# Minibinder variants against a Campylobacterota acylphosphatase

Target, an acylphosphatase from Campylobacterota: MEWYRFIIFGKVQGVFYRKFVSQAMMKKHYKGYIQNLDDGTVEVVAEVFDDDFNTFMAILNEGSPSSLVEDIQYEIIDDAEFTTDGFEIRY

Starting design, a 92-residue minibinder: GWAGLSKEERERLEDAIMEEAQRMYAEFLQEYPRFASLSEADHRRLLGIVSMAMMEEFEAGGQTSVDALTDEQRRILRAVLMQAAEEAYAAQ

Folding the sequences together gives this model.
Amino acid sequence: MEWYRFIIFGKVQGVFYRKFVSQAMMKKHYKGYIQNLDDGTVEVVAEVFDDDFNTFMAILNEGSPSSLVEDIQYEIIDDAEFTTDGFEIRY
Amino acid sequence: GWAGLSKEERERLEDAIMEEAQRMYAEFLQEYPRFASLSEADHRRLLGIVSMAMMEEFEAGGQTSVDALTDEQRRILRAVLMQAAEEAYAAQ
């Protein structure tokens, strides 16, 4: 298991991307948060197990019915102080 | 209108709009049970249509709370949903 930071590029703000992704992540019991960034991208920070990585990427790529994901960049990050048991939208 | 909203206020309104759209769609399926047989992909697409339409109504009207939905707006949104649902149903 690793902590990842994902940056999602495309038509991903104002199209309910965060809401659809967070609902999908909660159904899978994944842990992390999702947030709109001021540059028009979306950030996801999450605890991702190796067996779950492809499912996680599929959720991020699917997004919402109105979104269009053009690129996802990601990196492994140092452990975050993360005390939530779920997946949350940050504002 | 929306020009006076902070980033957080706008984003919370978007979340509230999706929640209201989900409630409206659930009620719609109870009223018209034949549409419950649509695929999950169709349900997802229909929810997307009505939620985007609702957001457009709020933005055009300058509304900043889902409590401000008028009966006329609800009728318009349900008509949009009915048209899309009938098209999906006919196509299966």

The site centres on the target's G14–F16 loop and the following helix, which carries R18, K19, F20 and Q23. Binder helix 1 lies along this stretch and reaches the target's N36 and Y91, while helix 3 meets the target's F16, F20 and E62–S66 segment.

All structures and outcomes here are predictions, with no binding measurements behind them. Each design makes one substitution in the running best, initially the starting design, and is compared with it.

## K7E

K7E is predicted to be harmful and is dropped. Binder K7, in helix 1, hydrogen-bonds to the backbone of target N36, whereas glutamate finds no lasting partner. Further along, binder I17 and Q22 lose their contacts with target F16 and Q23. A negative charge near target D38 may be unfavorable.

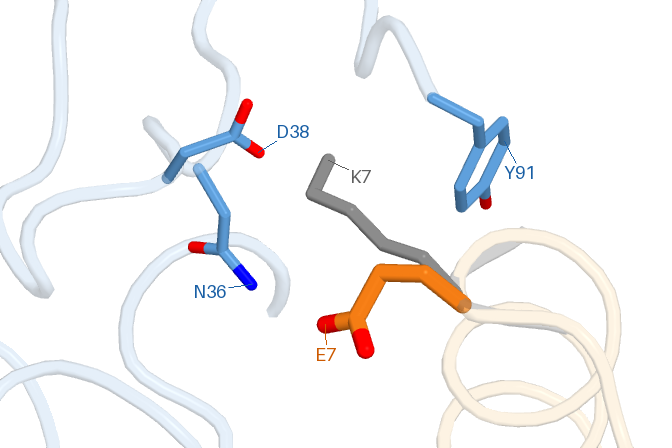
K7E near target N36, D38 and Y91, with the old side chain in gray, the new one in orange and target residues in blue. Dashes in these pictures mark polar contacts in a single prediction; the text follows the consensus of the predictions, so the two can differ.

## E14V

Predicted affinity decreases sharply with E14V, so the glutamate stays. Binder E14, in helix 1, only grazes target G14, F16 and R18, yet the valine variant cannot be placed on the target with confidence. Such light contacts do not explain the loss, though the spot may need a polar side chain.

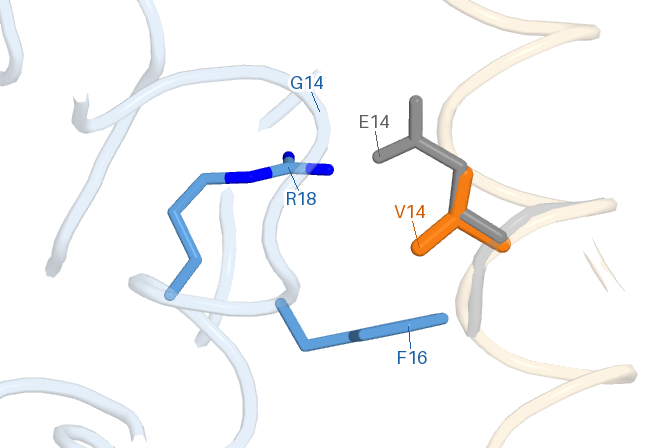
E14V laid onto the earlier design's pose, with target G14, F16 and R18.

## M52Y

The M52Y design is a poorer predicted binder and is set aside. From helix 3, binder M52 rests against target F16 and S66, while tyrosine keeps only a faint contact with F16. A flexible chain probably fits between these loops better than a rigid ring.

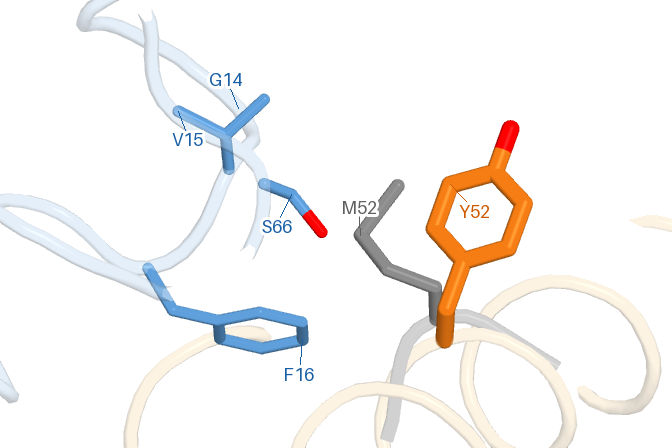
M52Y with target G14, V15, F16 and S66.

## R23A

R23A is predicted to be harmless, but it offers no advantage and is not kept. Neither arginine nor alanine at this helix 1 position makes a persistent contact with the target.

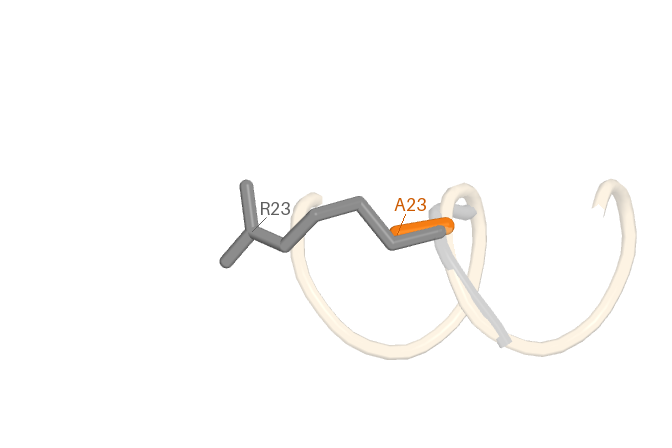
R23A, with no target residue close enough to be drawn.

## E19D

Predicted affinity is about the same with E19D, and the running best stands. The shorter acid preserves the salt bridge from helix 1 to target K19. Elsewhere, binder M52 gains a contact with target V15, and binder Q22 loses its hydrogen bond to target Q23.

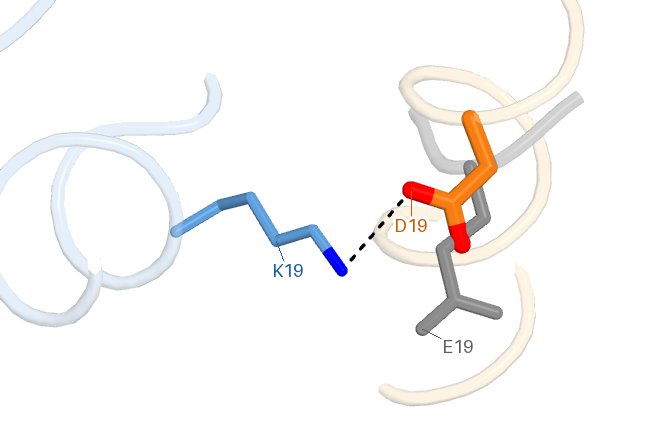
E19D beside target K19.

## E11Q

E11Q brings a large predicted loss and is dropped. Binder E11, in helix 1, sits among target R18, N36 and Y91, forming a salt bridge with R18 and a hydrogen bond with N36. Glutamine still touches R18 and Y91 but makes neither bond, and binder I17, E19 and Q22 also lose contacts. Since the side chains are similar in size, charge is the likely cause.

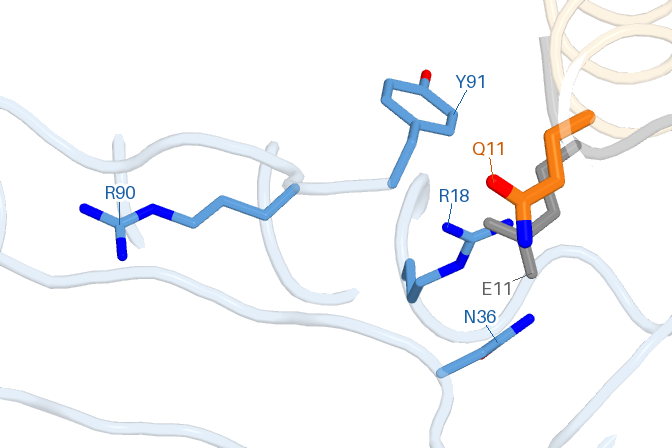
E11Q with target R18, N36, R90 and Y91.

## Q22M

Q22M is expected to bind about as well as the running best, which stays in place. The hydrogen bond from binder Q22, in helix 1, to target Q23 gives way to a glancing contact, suggesting that this bond contributes little.

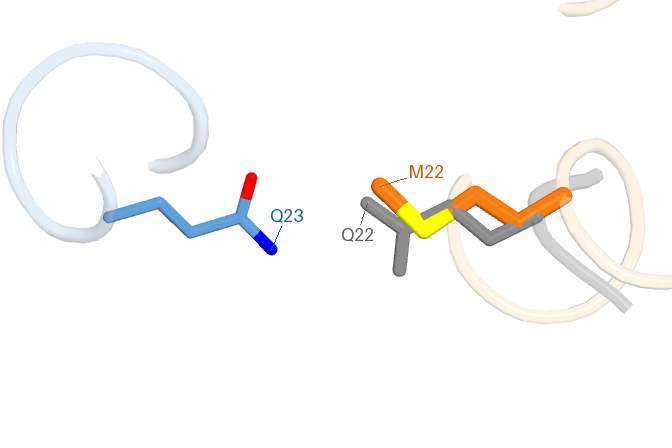
Q22M beside target Q23.

## E11D

Predicted affinity increases with E11D, which becomes the running best. Aspartate keeps the packing against target R18, N36 and Y91 and the hydrogen bond to N36. In place of the salt bridge, its backbone now hydrogen-bonds to R18. Binder E14 also settles against target G14 and gains hydrogen bonds to the backbone of G14 and F16. The shorter acid may let helix 1 sit more snugly against that loop.

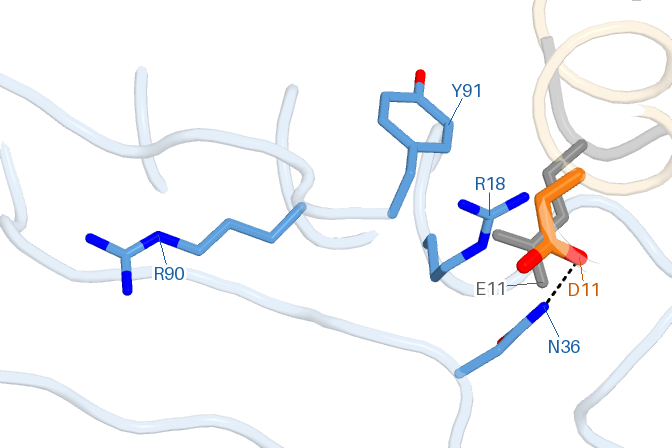
E11D with target R18, N36, R90 and Y91.

## E19D alongside D11

With binder D11 in place, E19D gives a predicted gain and is carried forward. Either acid forms the salt bridge with target K19, so the contacts do not explain the difference. The same substitution is neutral in the starting design, which suggests that its value depends on how the helix is seated.

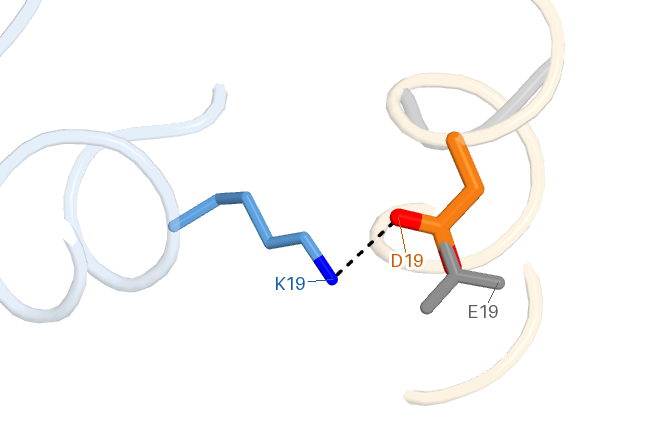
E19D with target K19.

## D15G

The D15G design is expected to be a much weaker binder and is not kept. Binder D15, in helix 1, forms a salt bridge with target R18 and both touches and hydrogen-bonds to target Y91. Glycine merely brushes target K19 and Y91. Binder D11 trades its backbone hydrogen bond to R18 for a salt bridge, evidently without making up the loss. Glycine may also destabilize the helix.

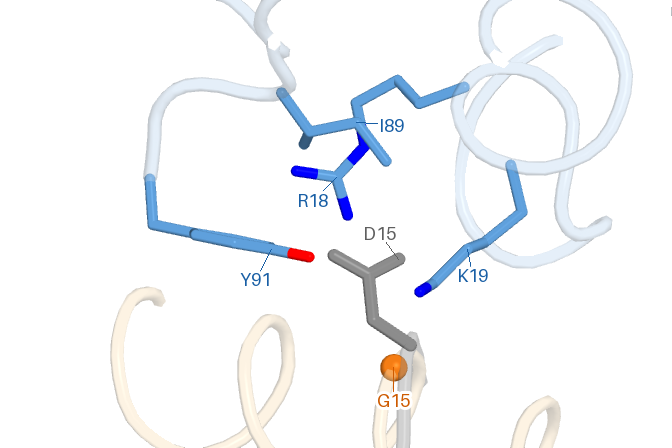
D15G with target R18, K19, I89 and Y91.

## E14F

E14F is predicted to be very harmful and is dropped. In the running best, binder E14 hydrogen-bonds to the backbone of target G14 and F16 and pairs with the charge of target R18. With phenylalanine, no reliable binding arrangement emerges. Like valine, it cannot make these polar interactions, which may account for both results.

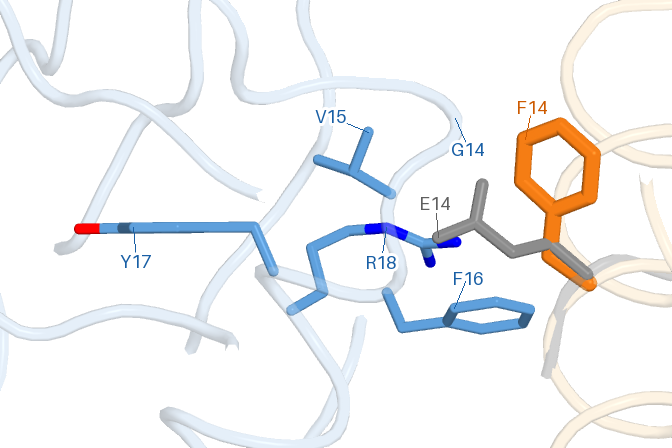
E14F laid onto the earlier design's pose, with target G14, V15, F16, Y17 and R18.

## E8R

E8R leaves predicted affinity essentially unchanged and is not adopted. Both side chains lean on target Y91 from helix 1, so this contact seems indifferent to the sign of the charge.

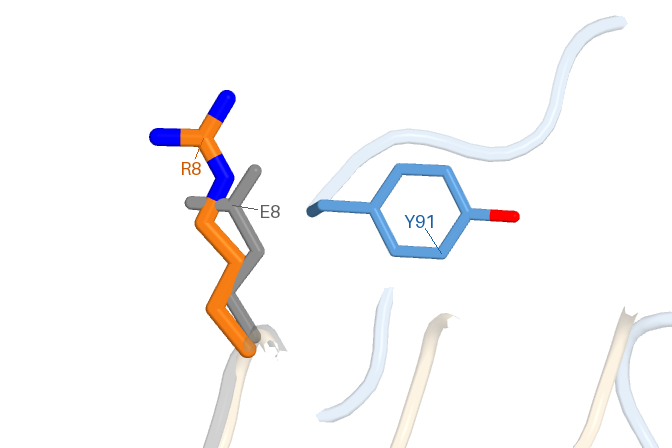
E8R beside target Y91.

## M18R

A large predicted loss follows from M18R, and the running best stands. Binder M18, in helix 1, nestles among target F16, K19 and F20, whereas the placement of the arginine variant is uncertain. A positive charge is probably costly to bury against aromatic rings and beside a lysine.

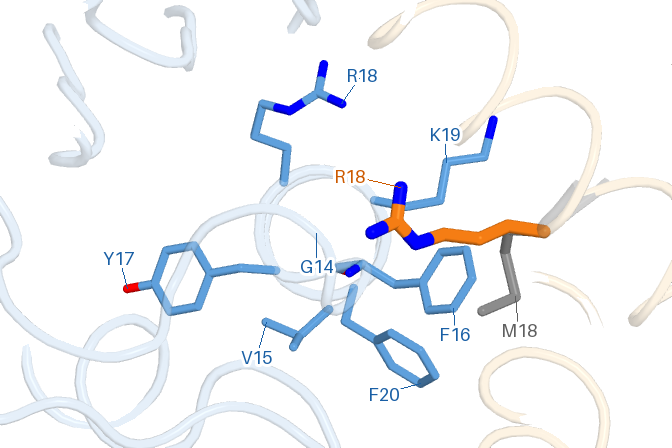
Binder substitution M18R laid onto the earlier design's pose, with target residues G14 through F20.

## M18F

The M18F design is a better predicted binder and becomes the running best. Phenylalanine retains the contacts with target F16, K19 and F20 and also reaches target Q23. Its broad ring likely covers this hydrophobic patch more fully, without the charge that arginine brings.

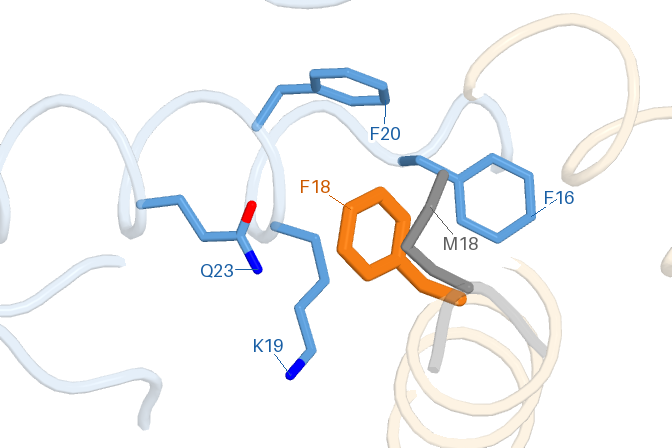
M18F with target F16, K19, F20 and Q23.

## D11A

With D11A, predicted affinity decreases greatly, so aspartate stays. Alanine touches only target Y91, giving up the packing and hydrogen bonds with target R18 and N36. Binder K7 also shifts from target N36 and L37 to the backbone of D38. A methyl group appears unable to anchor this end of the helix.

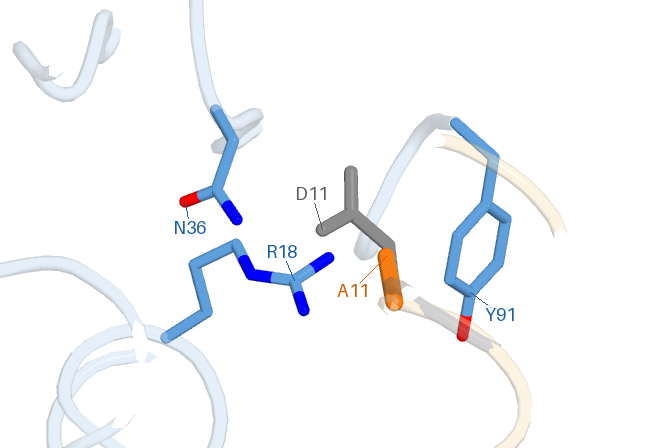
D11A with target R18, N36 and Y91.

## Y89K

Y89K is predicted to be neutral and is not carried forward. The position lies in binder helix 4, where neither tyrosine nor lysine engages the target consistently.

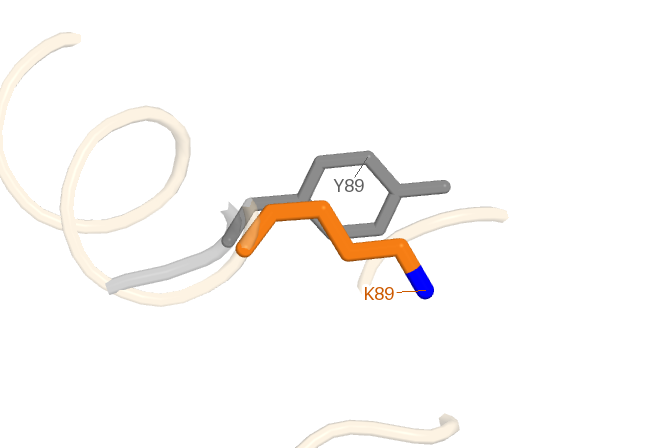
Y89K, with no target residue near enough to be shown.

## R45A

R45A brings no clear predicted gain or loss, leaving the running best as it is. Binder R45, in helix 3, only skims target P65, and alanine does the same, so the long side chain seems dispensable.

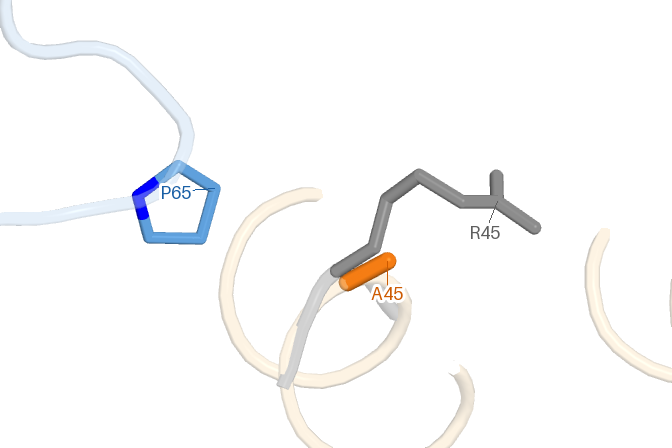
R45A beside target P65.

## D11L

The D11L design is a far poorer predicted binder and is dropped. Leucine lies against target R18 and Y91 but lacks aspartate's hydrogen bonds and its contact with target N36. Binder K7 again leaves target N36 and L37, this time for a salt bridge with D38. Taken with glutamine and alanine, this suggests that position 11 needs an acid and that bulk is no substitute.

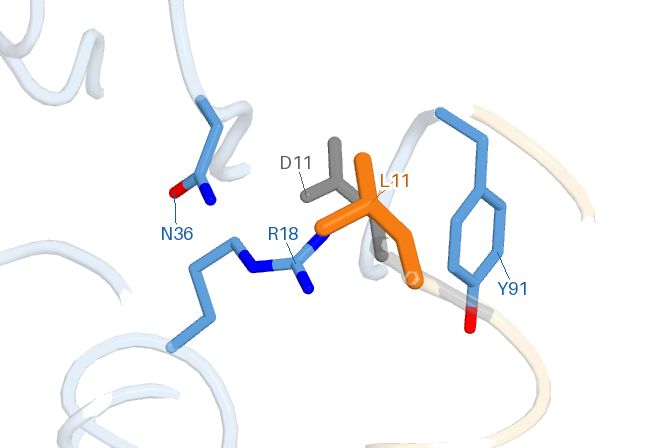
D11L with target R18, N36 and Y91.

## K7A

K7A is predicted to be harmless, though it does not displace the running best. Binder K7 hydrogen-bonds to the backbone of target N36 and lies along N36, L37 and D38, and alanine gives all of this up. The loss with K7E may therefore reflect the added negative charge more than the missing lysine, although the two are tested in different backgrounds.

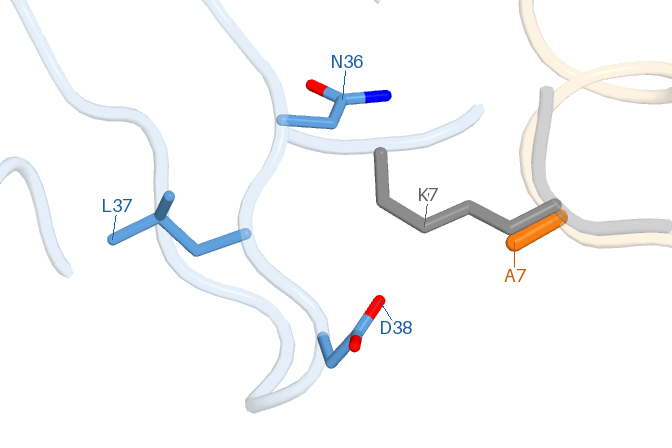
K7A with target N36, L37 and D38.

## The overall best: E11D, M18F and E19D

Sequence of the best design: GWAGLSKEERDRLEDAIFDEAQRMYAEFLQEYPRFASLSEADHRRLLGIVSMAMMEEFEAGGQTSVDALTDEQRRILRAVLMQAAEEAYAAQ

With these three substitutions, all in helix 1, it is expected to be a much stronger binder than the starting design, and its interface is predicted with confidence.

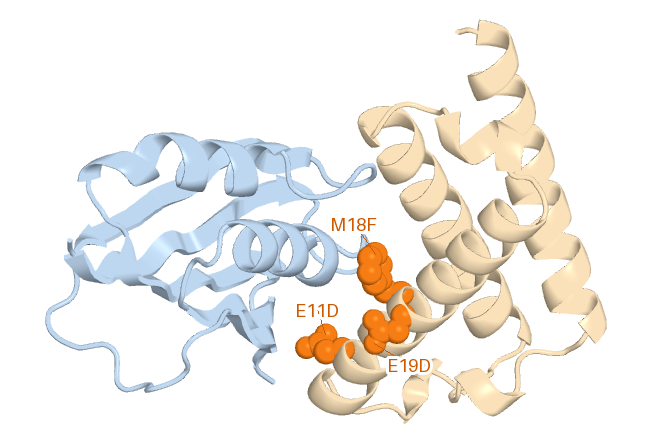
The whole final complex, with the target in pale blue, the binder in pale orange and the side chains that differ from the start as orange spheres.

## What this target wants from a binder

The predictions favor a cluster of acids at binder positions 11, 14 and 15, around target R18. Position 11, which also meets target N36 and Y91, does best with aspartate, followed by glutamate. Glutamate at 14 reaches the backbone of the target's G14–F16 loop, and aspartate at 15 links target R18 and Y91. Nearby, an acid at 19 pairs with target K19, with aspartate preferred only in the design that already has D11.

They also favor hydrophobic cover for target F16 and F20, with phenylalanine at binder position 18 and methionine over tyrosine at 52. Binder I17, L47, S51 and M55 share this patch, and binder R44 forms a salt bridge with target E62, but their importance is untested.

Binder positions 8, 22, 23, 45 and 89 tolerate the substitutions tried, and position 7 tolerates alanine. The predictions argue against removing the acids at 11, 14 or 15, placing an acid at 7, or putting a positive charge at 18.